Side-chain preferences of a nanobody modelled against a Bacillus integrase

An arginine projects from a helix of the target, a Bacillus integrase, and meets both aromatic and acidic side chains of the nanobody framework. Nearby, a tyrosine-rich surface receives the binder's CDR3 loop. All structures and binding effects described here are computed, and none has been tested experimentally.

Target sequence: MTRISTKDFRNLPIEKWNVTTFREYLKHVHEERYKIPYVTRSHAIEGRMLKAFIAEYKPEATKQFIDACFADYKPTREYPGLNFAFMYSYMKSRLLPRILEEIRRKGAHLSRNTEHISVSTEEIIDYL

Starting binder: QVQLQESGGGLVQPGGSLRLSCAASGFTVRSYWMSWVRQAPGEGREWVSTINADTGRKYYADSVEGRFTIARDNVKNTLYLLMDSLKSDDTAVYYCARIRVTTIGIEFDYWGQGTQVTVSS

Predicted structure:
């Protein structure tokens, strides 16, 4: 089995995303959305912030938070781009609670669907 | 008018402990991200630890995690670095720095003069 690089956010399953994966993702989305490079002056501090955030909220919530920050931010001439330190400092309290609630609700929904599918399996057997 | 003054450095044996202080004036320590950064002789500056303004969440470089603790006293308007299990590799000038978080990243906009920490047998 060939290992998928932790830089390869396109092919790496979300549950395996780490700090390296998220840094590549941030660079990609930032350049695609704002047409300028992702810039941060303190890679060590940002990396530790990402590591702690991933550990606390898990990769899925982290990705959804980053996506919501990019969608919400309105670039200005003075401030044309974004970074994770800014997202964490100024956007987390507003955007993250809704994301965590949606993930919790979706998990409950999937559990109900799994039980429903199990019942449907018995129905299929009956058709034979 | 913004000033940062470090103190508490000195000579200590390996395995020893020190508490560094950074007295701030001209601003409120709680309102800003604050960092400790160190510089060994002949080396560049190495980030040590940061405390987040709003949440008080603490971050450490791998080289010091588990041994050092960043803290602040909002009444005294002072930042601390509590250093345990000191090693010779911890010998450096330790600087307190104020952080400004912007859309281009984290910037250190004010620095103290530094305090010398020397770890030797």
């Amino acid at each position: 089995m060939t290992r998928i690089s932790t830089k390869d956010f396109r092919n790496l399953p979300i549950e395996k995303w780490n700090v390296t994966t998220f840094r590549e993702y941030l660079k990609h989305v930032h350049e695609e959305r704002y047409k300028i490079p992702y810039v941060t002056r303190s890679h060590a501090i940002e990396g530790r912030m990402l590591k702690a955030f991933i550990a606390e909220y898990k990769p899925e919530a982290t990705k959804q938070f980053i996506d919501a920050c990019f969608a919400d931010y309105k670039p200005t001439r003075e401030y044309p781009g974004l970074n994770f330190a800014f997202m964490y400092s100024y956007m987390k309290s507003r955007l993250l609670p809704r994301i965590l609630e949606e993930i919790r609700r979706k998990g409950a929904h999937l559990s109900r669907n799994t039980e429903h599918i199990s019942v449907s399996t018995e129905e299929i057997i009956d058709y034979l | 008018q913004v000033q940062l003054q470090e103190s508490g450095g000195g000579l200590v044996q390996p395995g020893g402990s020190l508490r560094l202080s950074c007295a701030a004036s001209g601003f409120t320590v709680r309102s800003y991200w604050m960092s400790w950064v160190r510089q060994a002789p002949g080396e560049g500056r190495e980030w040590v630890s940061t405390i987040n303004a709003d949440t008080g969440r603490k971050y450490y470089a791998d080289s010091v995690e588990g041994r050092f603790t960043i803290a602040r006293d909002n009444v005294k308007n002072t930042l601390y670095l509590l250093m345990d299990s000191l090693k010779s590799d911890d010998t450096a000038v330790y600087y307190c720095a104020r952080i400004r978080v912007t859309t281009i990243g984290i910037e250190f906009d004010y620095w103290g003069q530094g305090t010398q920490v020397t770890v030797s047998s």

Numbering runs sequentially along each chain rather than by an antibody scheme. Every swap is made in the binder, on the running best.

(1) Serine 35, a CDR1 residue grazing target Ile45, changes to methionine. Introducing this swap decreases predicted affinity. The variant cannot be placed reliably on the target, so contacts offer no explanation.

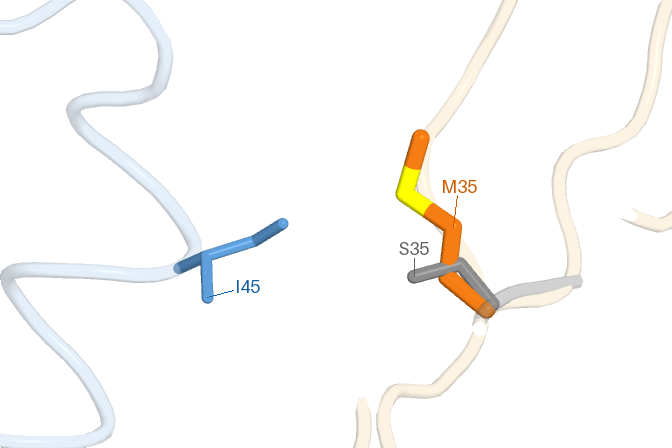
Serine 35 to methionine near target Ile45, overlaid on the earlier pose, with the old side chain gray, the new orange and the target blue. These views use one predicted model apiece and draw its polar contacts as dashes; a bond that most other predictions lack is treated as absent in the text.

(2) Asparagine 52 in CDR2, which only brushes target Tyr88, changes to glutamate. Under this swap, predicted affinity goes up sharply, and Glu52 is carried forward. It packs against and hydrogen-bonds to Tyr88, probably because the longer side chain brings an acceptor within reach of the hydroxyl.

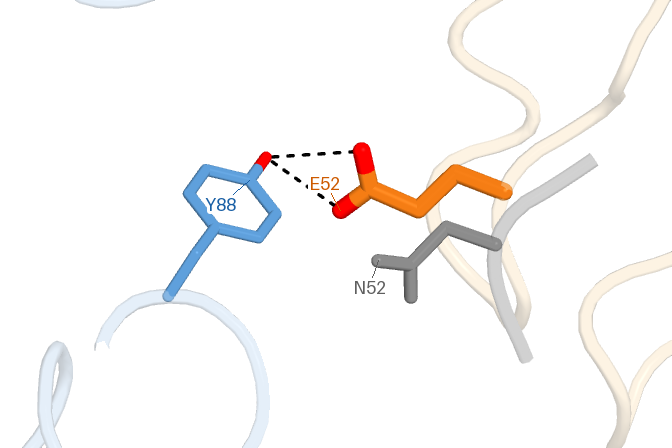
Asparagine 52 to glutamate beside target Tyr88.

(3) Isoleucine 106 in CDR3, resting on target Ile45 and Ala85, changes to glutamate. The modelled interface becomes much weaker. Glu106 keeps those neighbours and hydrogen-bonds to target Thr40, but burying a charge against nonpolar groups likely costs more than the bond returns.

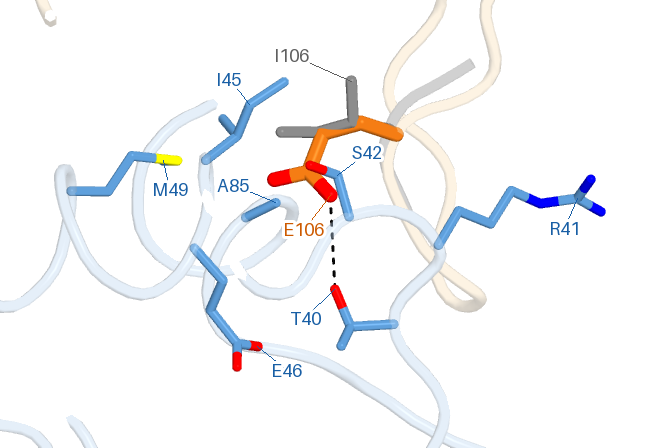
Isoleucine 106 to glutamate among target Thr40, Ile45 and Ala85.

(4) Glutamate 52 to asparagine is paired with threonine 103 to valine. The glutamate engages target Tyr88, while the CDR3 threonine lies against target Tyr73, Tyr79 and Phe86. The prediction for the pair: far worse. No dependable pose emerges. Undoing the earlier gain probably hurts, and valine may add to the cost.

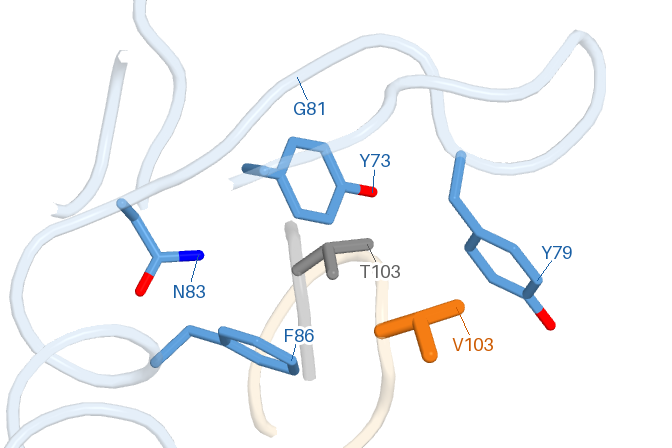
Threonine 103 to valine, overlaid on the earlier pose near target Tyr73, Tyr79 and Phe86.

(5) Valine 101 in CDR3, touching target Ala85, Phe86, Ser89 and Tyr90, changes to methionine. The swap is computed to be roughly binding-neutral, and valine stays. Methionine reaches target Met49 but gives up Phe86 and a backbone hydrogen bond to Tyr90, apparently an even exchange.

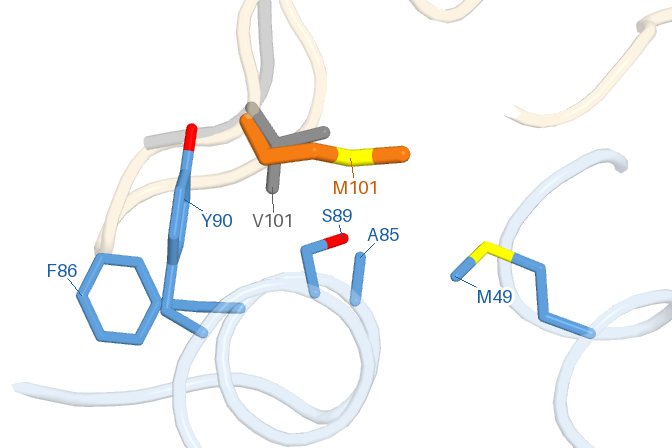
Valine 101 to methionine among target Met49, Phe86 and Tyr90.

(6) Threonine 103 to isoleucine accompanies glycine 105 to serine. The threonine sits against target Tyr73, Tyr79 and Phe86, and the glycine skims target Thr40, Arg41 and Asn83. The variant's predicted affinity sinks far below the running best. Its placement is uncertain, and neither swap can be blamed alone.

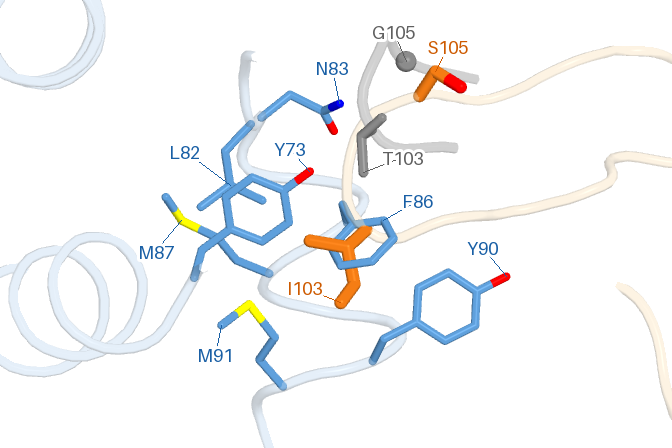
Threonine 103 to isoleucine and glycine 105 to serine, overlaid on the earlier pose near target Tyr73, Asn83 and Phe86.

(7) Valine 101 to isoleucine accompanies threonine 103 to proline, at positions that both touch target Phe86. Introducing the pair increases predicted affinity, and both are kept. The side chains retain their packing partners, although the backbone bond to target Tyr90 goes. Binder Arg100, Thr102 and Ile104 now engage target Tyr79, suggesting a better-seated loop, for which either swap could be responsible.

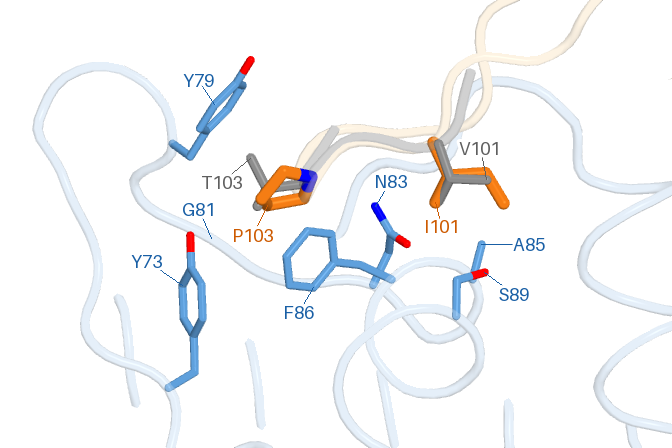
Valine 101 to isoleucine and threonine 103 to proline near target Tyr73, Tyr79 and Phe86.

(8) Isoleucine 104 in CDR3, lying against target Arg41 and Tyr79, changes to phenylalanine. Computed affinity goes up, and Phe104 joins the running best. The ring additionally reaches target Val39 and Pro80. This wider coverage seems to outweigh the loss of some backbone hydrogen bonding to target Asn83.

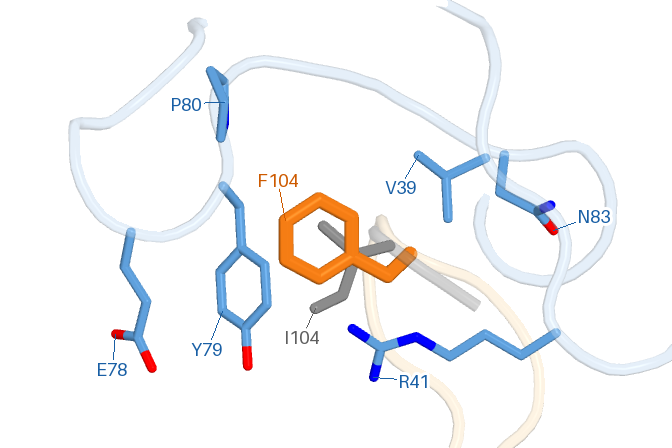
Isoleucine 104 to phenylalanine among target Val39, Arg41, Tyr79 and Pro80.

(9) Serine 35 to glycine is combined with isoleucine 101 to phenylalanine. The serine grazes target Ile45, and the isoleucine contacts target Ala85, Phe86, Ser89 and Tyr90. The interface is expected to become much weaker. Gly35 makes no lasting contact, while Phe101 gains target Met49 but leaves Phe86 and Tyr90. The ring may fit poorly, or glycine may loosen the fold.

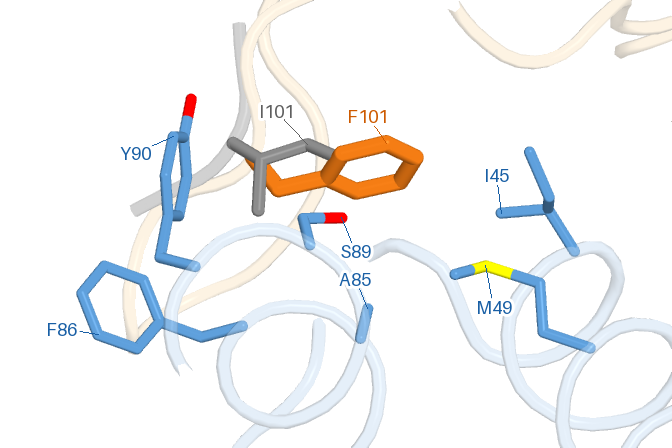
Isoleucine 101 to phenylalanine among target Met49, Phe86 and Tyr90.

(10) Isoleucine 101, on that same patch, changes to asparagine. The computed verdict is far worse. Asn101 hydrogen-bonds to target Ser89 but loses target Ala85 and Phe86, which suggests that nonpolar packing matters more here than a polar bond.

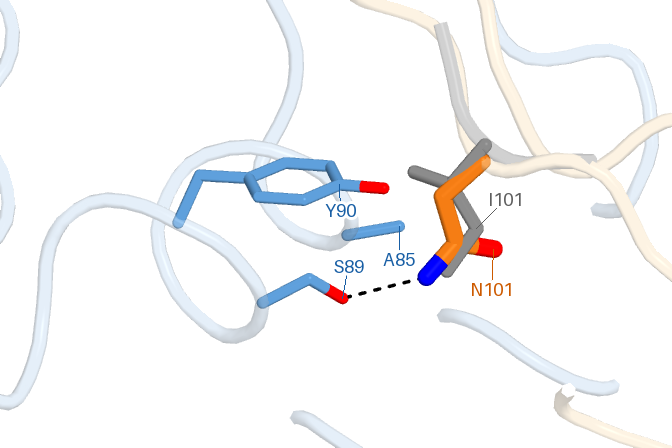
Isoleucine 101 to asparagine near target Ala85, Ser89 and Tyr90, with the old binder overlaid on the new pose.

(11) Phenylalanine 108 in CDR3, which leans on target Ile45, changes to valine. The swap is a large predicted loss for binding. Valine makes no persistent contact with the target, presumably being too short to cover Ile45, and binder Ile101 slips off target Phe86.

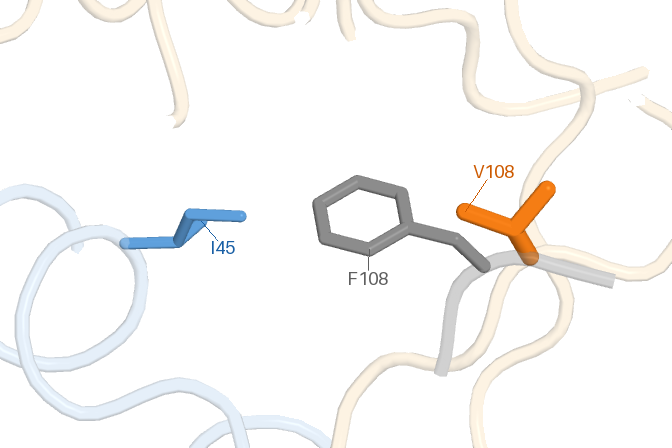
Phenylalanine 108 to valine beside target Ile45.

(12) Proline 103, nestled against target Tyr73, Tyr79 and Phe86, changes to isoleucine. The variant's modelled affinity falls far below the running best. Isoleucine touches the same rings, but binder Thr102 loses target Tyr79 and binder Phe104 loses target Pro80. Proline's constrained backbone may therefore help to position its neighbours.

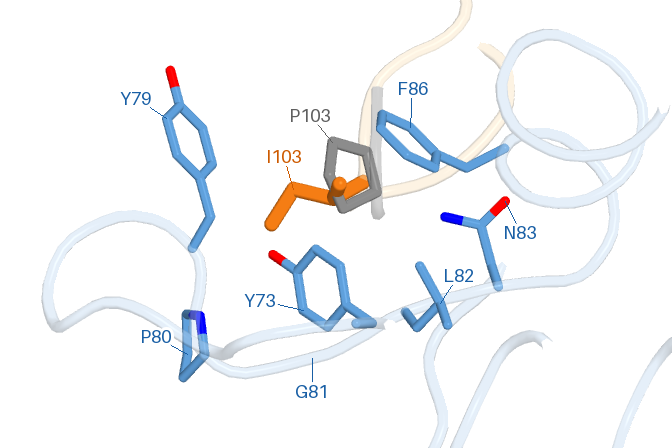
Proline 103 to isoleucine among target Tyr73, Tyr79, Pro80 and Phe86.

(13) Threonine 50 in CDR2, in marginal contact with target Ile45, changes to proline. Introducing it greatly decreases predicted affinity. Pro50 packs against Ile45, but binder Phe108 loses that contact and binder Phe104 leaves target Arg41. Proline, lacking an amide hydrogen, may distort the underlying strand.

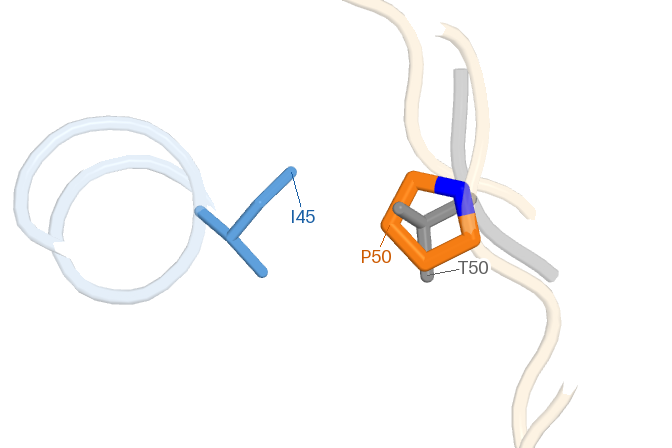
Threonine 50 to proline beside target Ile45.

(14) Threonine 102 in CDR3, resting on target Tyr79, changes to phenylalanine. Under this swap, expected affinity goes down steeply. Phe102 still meets Tyr79, while binder Phe104 loses target Pro80. So small a change in contacts does not readily explain the drop.

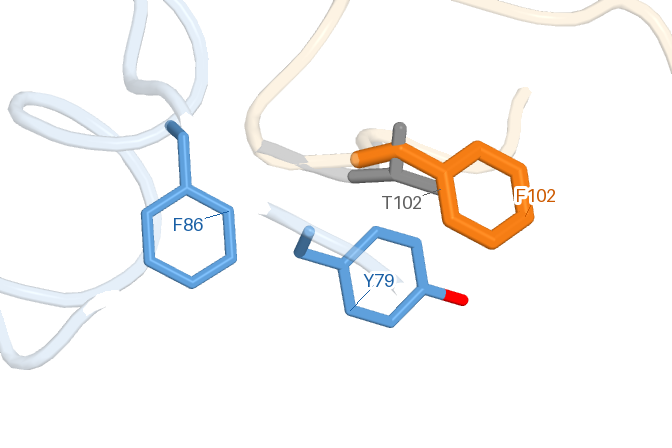
Threonine 102 to phenylalanine near target Tyr79 and Phe86.

(15) Glycine 105 in CDR3, now skimming target Asn83 and Ala85, changes to threonine. The modelled interface becomes weaker. Threonine makes only glancing contacts, and target Arg41 loses its packing with binder Phe104 and its salt bridge to binder Glu107. The loop may need glycine's small size or backbone freedom.

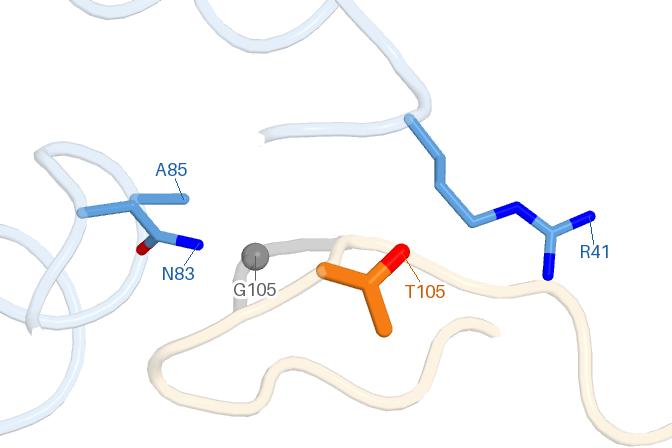
Glycine 105 to threonine near target Arg41, Asn83 and Ala85.

(16) Threonine 50, at the fringe of target Ile45, changes to phenylalanine. The prediction: far worse. The ring contacts target Ile45 and Met49, yet binder Phe108 and Phe104 lose the same partners as with proline. Both swaps suggest that closer packing from position 50 displaces more useful contacts.

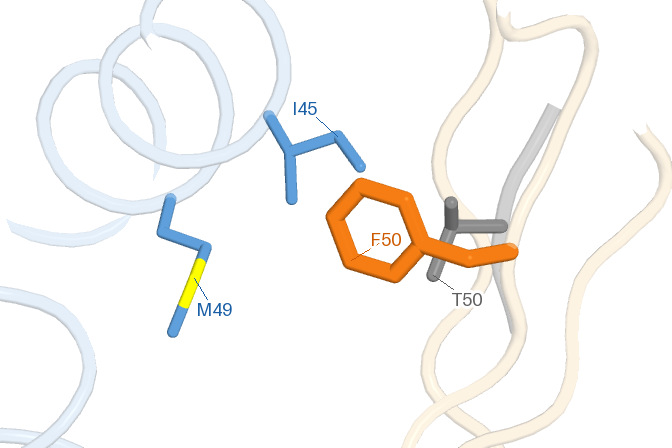
Threonine 50 to phenylalanine beside target Ile45 and Met49.

(17) Isoleucine 106, now against target Ser42, Ile45 and Ala85, changes to asparagine. This is a large computed loss for binding. Asn106 trades that packing for a hydrogen bond to target Thr40. Since a neutral amide fares poorly as glutamate does, the likely problem is the loss of nonpolar surface, beyond any effect of charge.

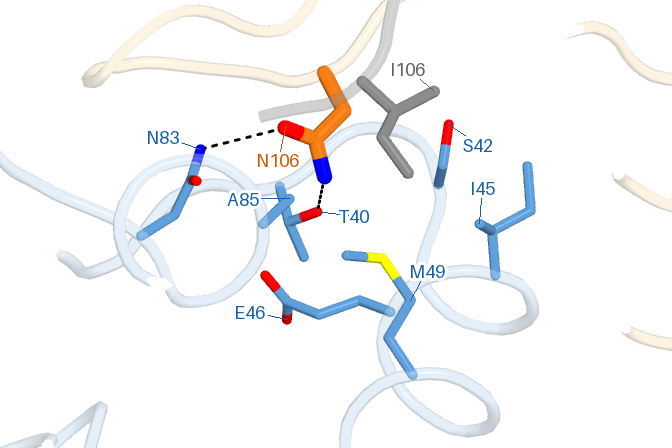
Isoleucine 106 to asparagine among target Thr40, Ser42, Ile45 and Ala85.

The best design overall comes from trial 8. It carries Glu52, Ile101, Pro103 and Phe104, has a confidently modelled interface, and is predicted to bind far better than the start.

Final binder: QVQLQESGGGLVQPGGSLRLSCAASGFTVRSYWMSWVRQAPGEGREWVSTIEADTGRKYYADSVEGRFTIARDNVKNTLYLLMDSLKSDDTAVYYCARIRITPFGIEFDYWGQGTQVTVSS

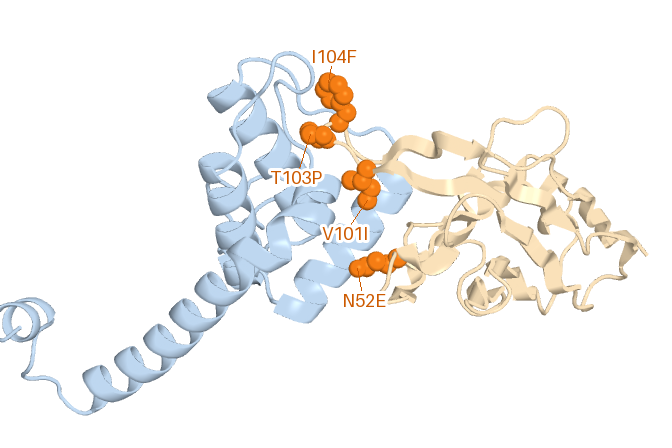
The final complex, with the target pale blue, the binder pale orange and side chains that differ from the start as orange spheres.

The predictions favor a binder with a closely fitted, largely nonpolar CDR3. An aliphatic residue at 101 suits the patch around target Ala85 and Tyr90, proline at 103 suits target Tyr73, Tyr79 and Phe86, and phenylalanine at 104 extends to target Val39 and Pro80. Binder Ile106 and Phe108 cover target Ile45, while binder Glu52 supplies a hydrogen bond to target Tyr88. Salt bridges from binder Arg57, Asp62 and Glu107 to target Glu56, Arg48 and Arg41, respectively, remain in the final model, though no trial varies those binder positions.

The predictions disfavor polar replacements at binder positions 101 and 106, a shorter side chain at 108, and added bulk at 35, 102 or 105. They also prefer threonine at 50 to proline or phenylalanine, whose new contacts come at the expense of existing packing.